The target was a PIN domain protein from Leptospira, with this sequence: MIVYIDSSVLLSIIFQEESQTQSIEIWKKSKIRVSSILLEAECKISIKRTFLHNKKKLNQTWKENKLTELGKLLDEISLKNIDSTTIDNLDKEDTLSGCRTLDALHLATAMEFQNEIGDELYIFSYDKEFNKVALEMGLKIL

The starting design was a 67-residue minibinder: MSGLTLEEWLEEYKKRRKERRERILRFYANKEGFSERNAKNVEAIGKRLVKYLDEADDELIKKVLAQ

Here is the predicted structure of the unmutated complex.
Amino acid sequence: MIVYIDSSVLLSIIFQEESQTQSIEIWKKSKIRVSSILLEAECKISIKRTFLHNKKKLNQTWKENKLTELGKLLDEISLKNIDSTTIDNLDKEDTLSGCRTLDALHLATAMEFQNEIGDELYIFSYDKEFNKVALEMGLKIL
Amino acid sequence: MSGLTLEEWLEEYKKRRKERRERILRFYANKEGFSERNAKNVEAIGKRLVKYLDEADDELIKKVLAQ
């Protein structure tokens, strides 16, 4: 199984959310994990923002530990850079005009992987709107 | 497989497998297309992906030949 992972999945592991168990289970079943470079940026910003909004409960060691855990997870994901091919795919997909820019860039990147890999690629996200747009584009979801 | 002999089906399958392998290896050979985090491993990941997909094809071929 080959999966395109978004930030909702990684953050479920990092923040020990209710869906953490499912995320770890799917992670173990996946042979190859892929995503956009945006995944790293989104997760880093989320950890830093959580720290800043919770300074009474959280210390610098908490933040450093979460960033280290994130790095270990990201090391096991192929992160595609955003380039002219990404923008070309975004331009071709009218469906993407109806979603947030970061979601559109993720889905355009997922399309790059699907064009190369084929039917073995699945989108893995807990974001219902993201998954809905993925299906409308002809991508498969978990 | 509809409309194809077993020999024709196997030839088409080998062609698609070869094209897919070349496409994936070319995609992952572009190290600049991936994060610096992946730079040392991207080519190896491409080879692992091809191997995984080839193994799935091998199981399908086994099923076809068992019929």

The binder met the target with two helices and the loop between them. The loop ran along the target's strand from Ser78 to Lys80 and on to Asn81. Helix 1 lay against the target helix bearing Phe113 and Glu116, while helix 2 covered the target's Ile2, Ile32 and Ile117.

All structures and binding effects described here were predicted by computation, not measured in a laboratory. Each variant carried mutations in the binder and was compared with its parent, the best design up to that point.

## Variant 1: position 49

With arginine in place of Leu49, the binder was predicted to bind far more weakly. The leucine, in helix 2, had nestled among the target's Ile2, Ile32 and Ile117, whereas the variant could not be placed reliably on the target. Burying a charge among these hydrophobic side chains was probably too costly.

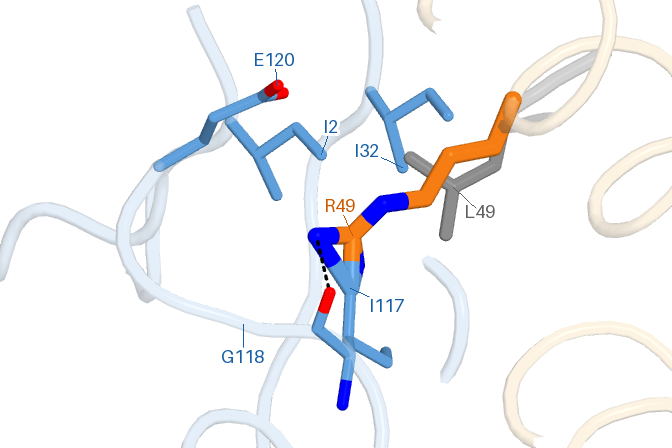
Arginine (orange) in place of the binder's Leu49 (gray), with target residues including Ile2, Ile32 and Ile117 in blue. Only one of the repeated predictions is pictured each time, with dashes for its possible hydrogen bonds; the description keeps to bonds found in a majority of the models.

## Variant 2: position 34

Aspartate in place of Phe34 came out far behind in the prediction. This loop phenylalanine had rested against the target's Ser78, Lys80 and Phe113, its backbone hydrogen-bonded to Asn81. No dependable binding arrangement emerged with aspartate, which suggested that a small, charged group could not replace the ring's broad nonpolar surface.

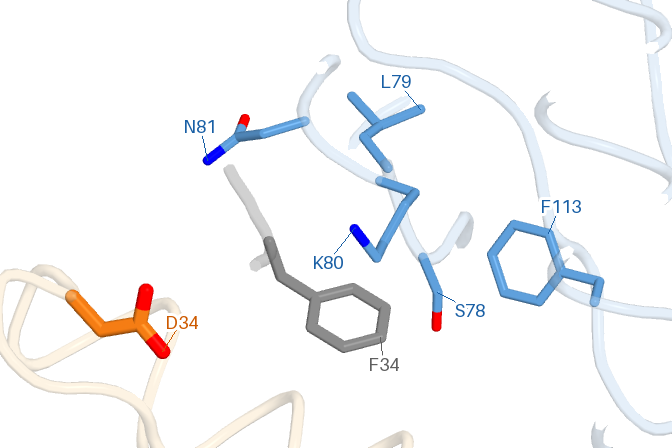
Aspartate in place of Phe34, laid onto the parent's pose beside target residues Ser78 to Asn81 and Phe113.

## Variant 3: positions 38 and 54

Glutamine in place of Asn38, with glutamate in place of Asp54, made predicted binding much weaker. In the loop, Asn38 had hydrogen-bonded to the target backbone at Ile77 and Leu79, while Asp54 in helix 2 had no lasting contact. The variant's placement was uncertain. Glutamine may have been too long for those bonds, although neither mutation was tested alone.

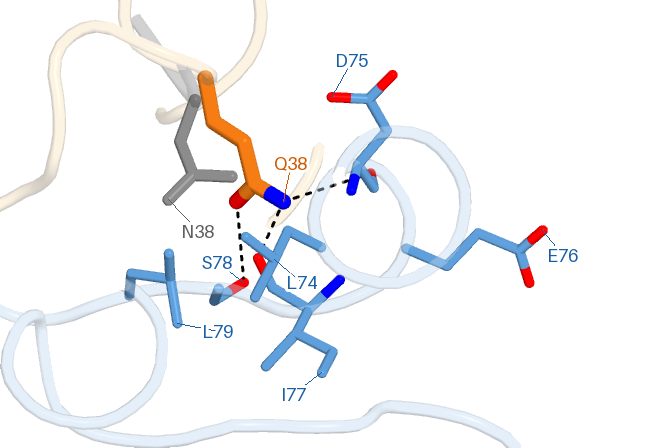
Glutamine in place of Asn38, with target residues Leu74 to Leu79.

## Variant 4: position 37

The modelled interface deteriorated sharply with lysine in place of Arg37. The loop arginine had formed salt bridges with the target's Glu40 and Asp75 and leaned on Leu74. Lysine kept only the bridge to Glu40, and the binder's Ser35 lost its packing against target Leu79. Positive charge alone seemed insufficient, perhaps because arginine's longer, forked side chain can span separate acidic partners.

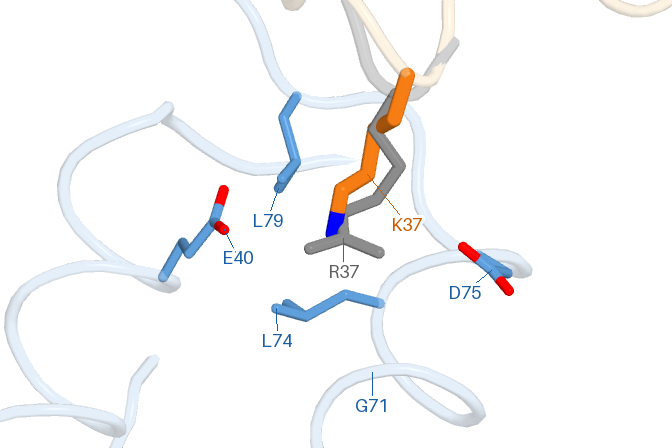
Lysine in place of Arg37, with the target's Glu40, Leu74 and Asp75.

## Variant 5: position 33

Leucine in place of Gly33 was predicted to boost binding. This loop position kept its backbone pairing with the target's Asn81 and traded a hydrogen bond to Lys80 for packing against that residue. The binder's Phe34 lost touch with target Lys80, while its Ile24 reached target Ile117. Lysine has a long hydrocarbon stem, and covering it plausibly helped. This variant became the parent.

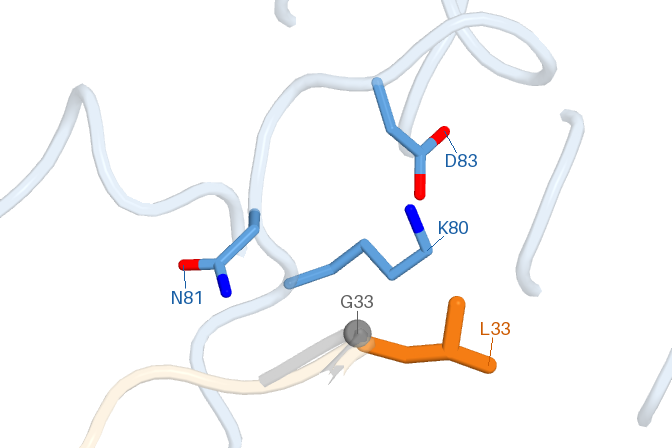
Leucine in place of Gly33, with the target's Lys80, Asn81 and Asp83.

## Variant 6: positions 29, 33 and 43

A variant with lysine in place of Ala29, glycine in place of Leu33 and proline in place of Glu43 was predicted to bind much more weakly. Glycine gave up the packing against target Lys80, and the binder's Arg23 lost its hydrogen bond to target Asn115. Positions 29 and 43 had no stable target contact before or after, but proline disrupts helices and may have added to the loss by distorting helix 2.

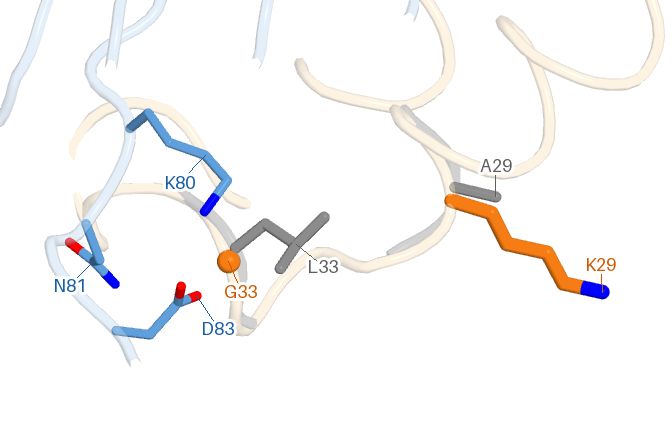
Glycine in place of Leu33 and lysine in place of Ala29, with the target's Lys80, Asn81 and Asp83.

## Variant 7: position 47

Arginine in place of Lys47 left predicted binding essentially unchanged. Neither side chain engaged the target from this spot on helix 2, and the charge was conserved. The parent was retained.

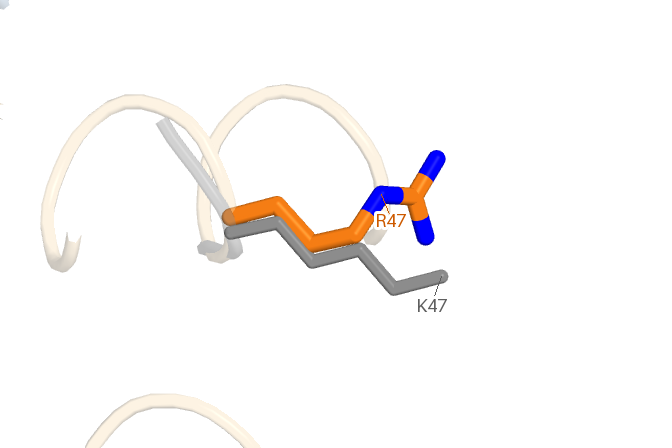
Arginine in place of Lys47, with no target residue near enough to draw.

## Variant 8: positions 33, 48 and 50

Glycine in place of Leu33, lysine in place of Arg48 and isoleucine in place of Val50 together came out behind in the prediction. On helix 2, Lys48 hydrogen-bonded to the backbone of target Lys31 and pressed against Ile32, residues the arginine had only grazed. Position 50 stayed out of the interface. Glycine again surrendered the packing against target Lys80, which may have outweighed the new contacts.

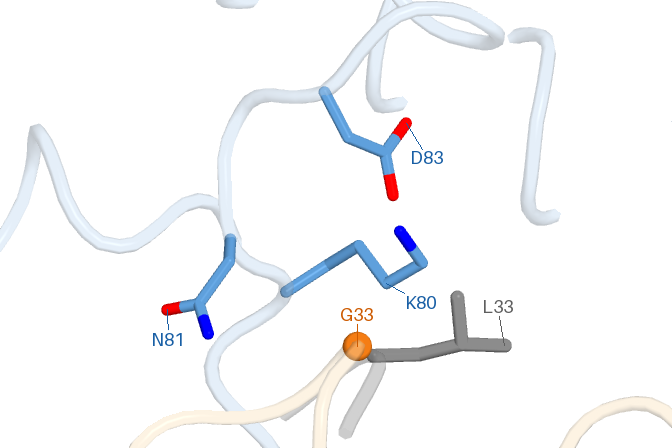
Glycine in place of Leu33, with the target's Lys80, Asn81 and Asp83.

## Variant 9: position 38

Serine in place of Asn38 came out level in the prediction. It lost the contact with target Ser78 but preserved the hydrogen bonds to the backbone of Ile77 and Leu79. A short polar side chain therefore appeared sufficient here. The parent kept its asparagine.

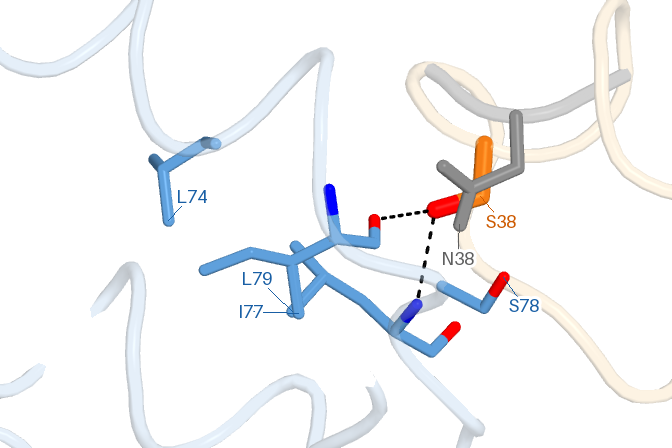
Serine in place of Asn38, with the target's Ile77, Ser78 and Leu79.

## Variant 10: position 56

With leucine in place of Ala56, the modelled interface improved. Alanine had made no steady contact from helix 2, whereas leucine reached the target's Glu120. It probably extended the interface by lying along the nonpolar part of that glutamate. The mutation was carried forward.

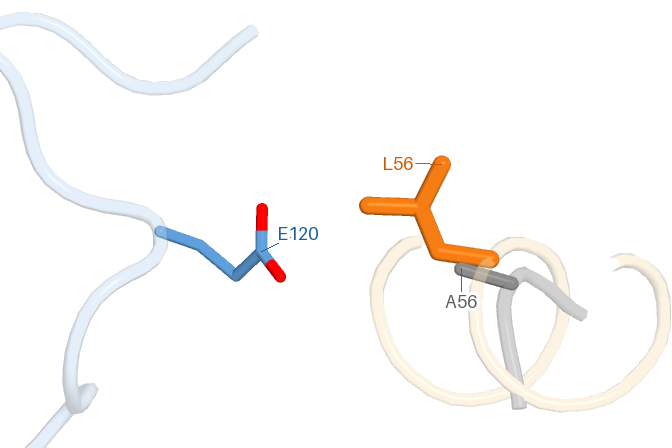
Leucine in place of Ala56, with the target's Glu120.

## Variant 11: positions 13 and 22

Predicted binding was stronger with arginine in place of Tyr13 and lysine in place of Glu22. Neither helix 1 position touched the target consistently before or after, so the contacts did not explain the gain. Added positive charge acting at a distance was one possibility. Both mutations joined the parent.

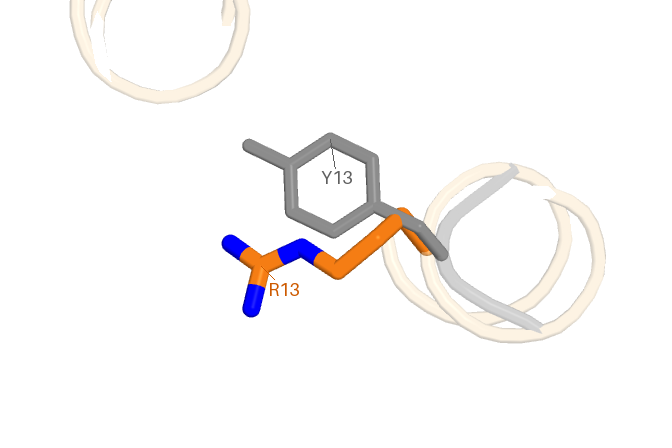
Arginine in place of Tyr13, with no target residue near enough to draw.

## Variant 12: position 37

Leucine in place of Arg37 was predicted to diminish binding. It still touched the target's Leu74, but the salt bridges to Glu40 and Asp75 disappeared, as did a hydrogen bond to the backbone of Gly71. Together with the lysine result, this suggested that the site favored arginine's combination of charge, reach and hydrogen bonding.

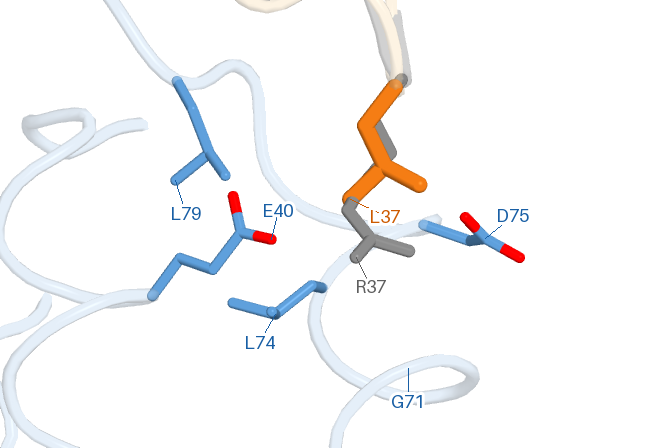
Leucine in place of Arg37, with the target's Glu40, Gly71, Leu74 and Asp75.

## Variant 13: position 38

Serine in place of Asn38, now in the newer parent, made no appreciable difference to predicted binding. The hydrogen bonds to target Ile77 and Leu79 survived, and the binder's Ser35 shifted its packing from target Leu79 to Ile37. Asparagine again stayed.

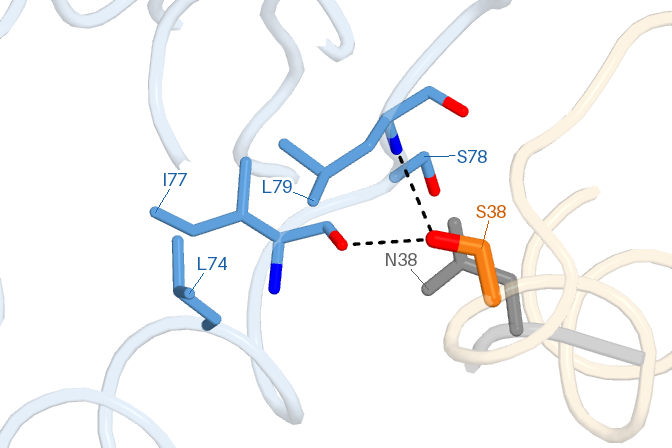
Serine in place of Asn38, with target residues Leu74 and Ile77 to Leu79.

## Variant 14: positions 27, 28 and 49

With methionine in place of Phe27, phenylalanine in place of Tyr28 and methionine in place of Leu49, the binder was predicted to bind more tightly. On helix 1, Met27 kept the contacts with target Lys80, Phe113 and Glu116, and position 28 still only brushed the surface. Met49 retained leucine's isoleucine partners, and the binder's Arg23 gained a salt bridge to target Glu116. Flexible methionines may have fitted more snugly, but no single mutation could be credited. All three were carried forward.

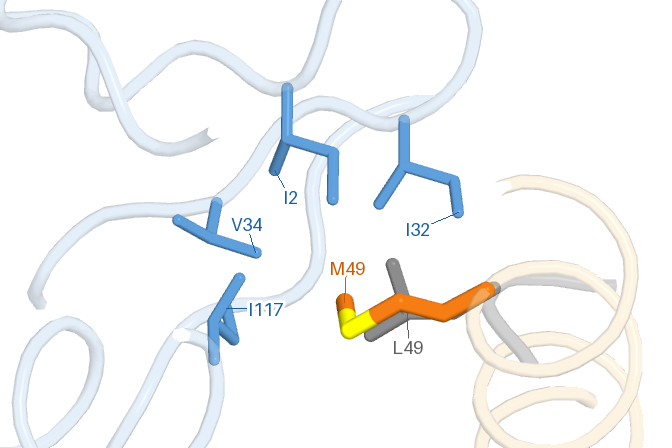
Methionine in place of Leu49, with the target's Ile2, Ile32, Val34 and Ile117.

## Variant 15: positions 52, 53 and 56

Tryptophan in place of Tyr52, lysine in place of Leu53 and serine in place of Leu56 were together predicted to diminish binding greatly. Tryptophan stayed against the target's Ile2 and Lys31 and reached Glu120, but lacked tyrosine's hydrogen bond to the backbone of Met1. Both leucines had touched target Glu120, and Leu53 also Ile2, whereas their polar replacements held no lasting contact. This stretch of helix 2 had probably lost much of its hydrophobic grip.

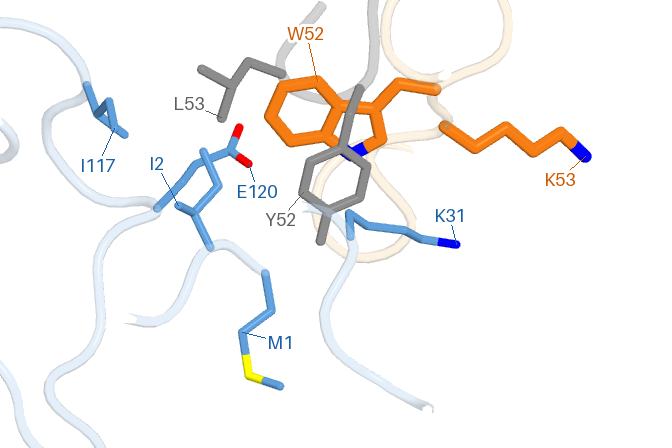
Tryptophan in place of Tyr52 and lysine in place of Leu53, with the target's Met1, Ile2, Lys31 and Glu120.

## Variant 16: positions 23 and 34

The modelled interface deteriorated with histidine in place of Arg23 and tyrosine in place of Phe34. Tyrosine reproduced phenylalanine's contacts. Histidine only skimmed target Glu116, whereas arginine had formed a salt bridge with it and hydrogen-bonded to the backbone there and at Asn115. That loss seemed the likelier cause, though a cost from tyrosine's hydroxyl could not be excluded.

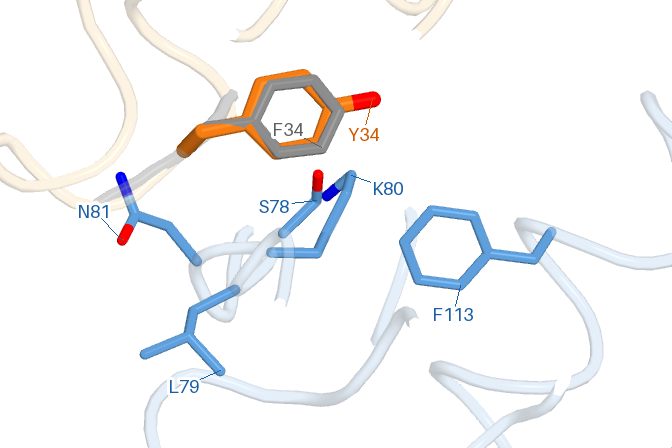
Tyrosine in place of Phe34, with target residues Ser78 to Asn81 and Phe113.

## Variant 17: positions 33 and 45

Threonine in place of Leu33, combined with histidine in place of Ile45, gave weaker predicted binding. Threonine kept the contacts with target Lys80 and Asn81, and His45 on helix 2 gained a hydrogen bond to target Ser78, while the binder's Arg23 lost its bond to target Asn115. The contacts offered no clear explanation, though both mutations reduced nonpolar surface near the target.

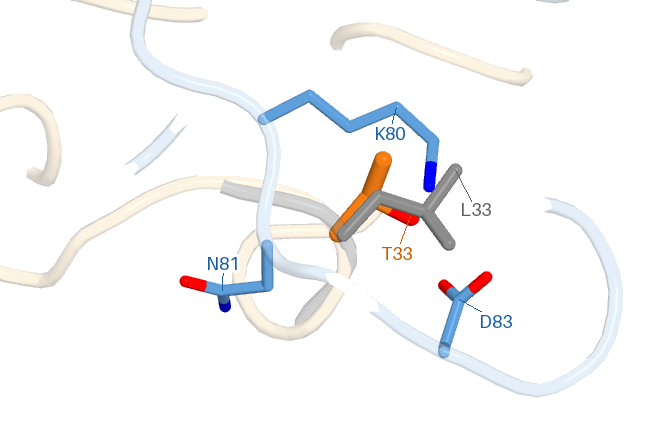
Threonine in place of Leu33, with the target's Lys80, Asn81 and Asp83.

## The final design

The best design overall was variant 14: MSGLTLEEWLEERKKRRKERRKRILRMFANKELFSERNAKNVEAIGKRMVKYLDELDDELIKKVLAQ

It carried Arg13, Lys22, Met27, Phe28, Leu33, Met49 and Leu56. It came out far ahead of the starting design in the prediction, with a confidently modelled interface.

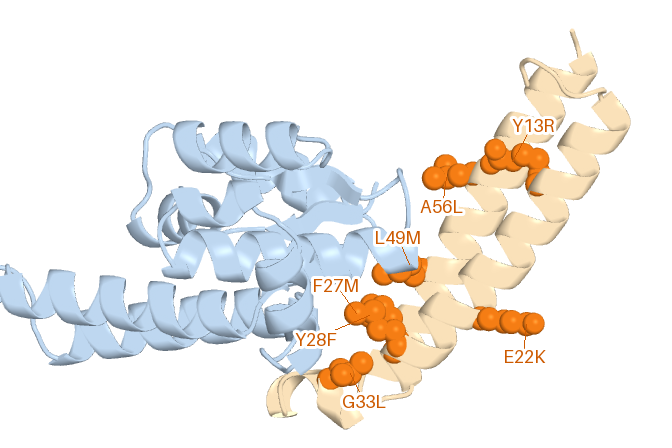
The final complex, with the target in pale blue, the binder in pale orange and the side chains that differ from the start as orange spheres.

## What this target wants from a binder

The predictions favored a binder loop whose backbone paired with the target's Leu79 and Asn81. Within that loop, they preferred leucine at 33 against target Lys80, phenylalanine at 34 against target Phe113, and arginine at 37 bridging target Glu40 and Asp75. At 38, either asparagine or serine served to bond with the target backbone.

On helix 2, they favored methionine or leucine at 49 on the target's isoleucine patch and leucine at 56 beside target Glu120. Evidence from combined mutations also supported the binder's Tyr52 and Leu53, along with Arg23 and a nonpolar residue at 27 on helix 1, facing target Glu116.

The predictions argued against a charged residue at binder position 34 or 49, and against lysine or leucine at 37. Less certainly, because these mutations came with others, they also discouraged a longer side chain at 38, polar residues at 53 and 56, and proline within helix 2.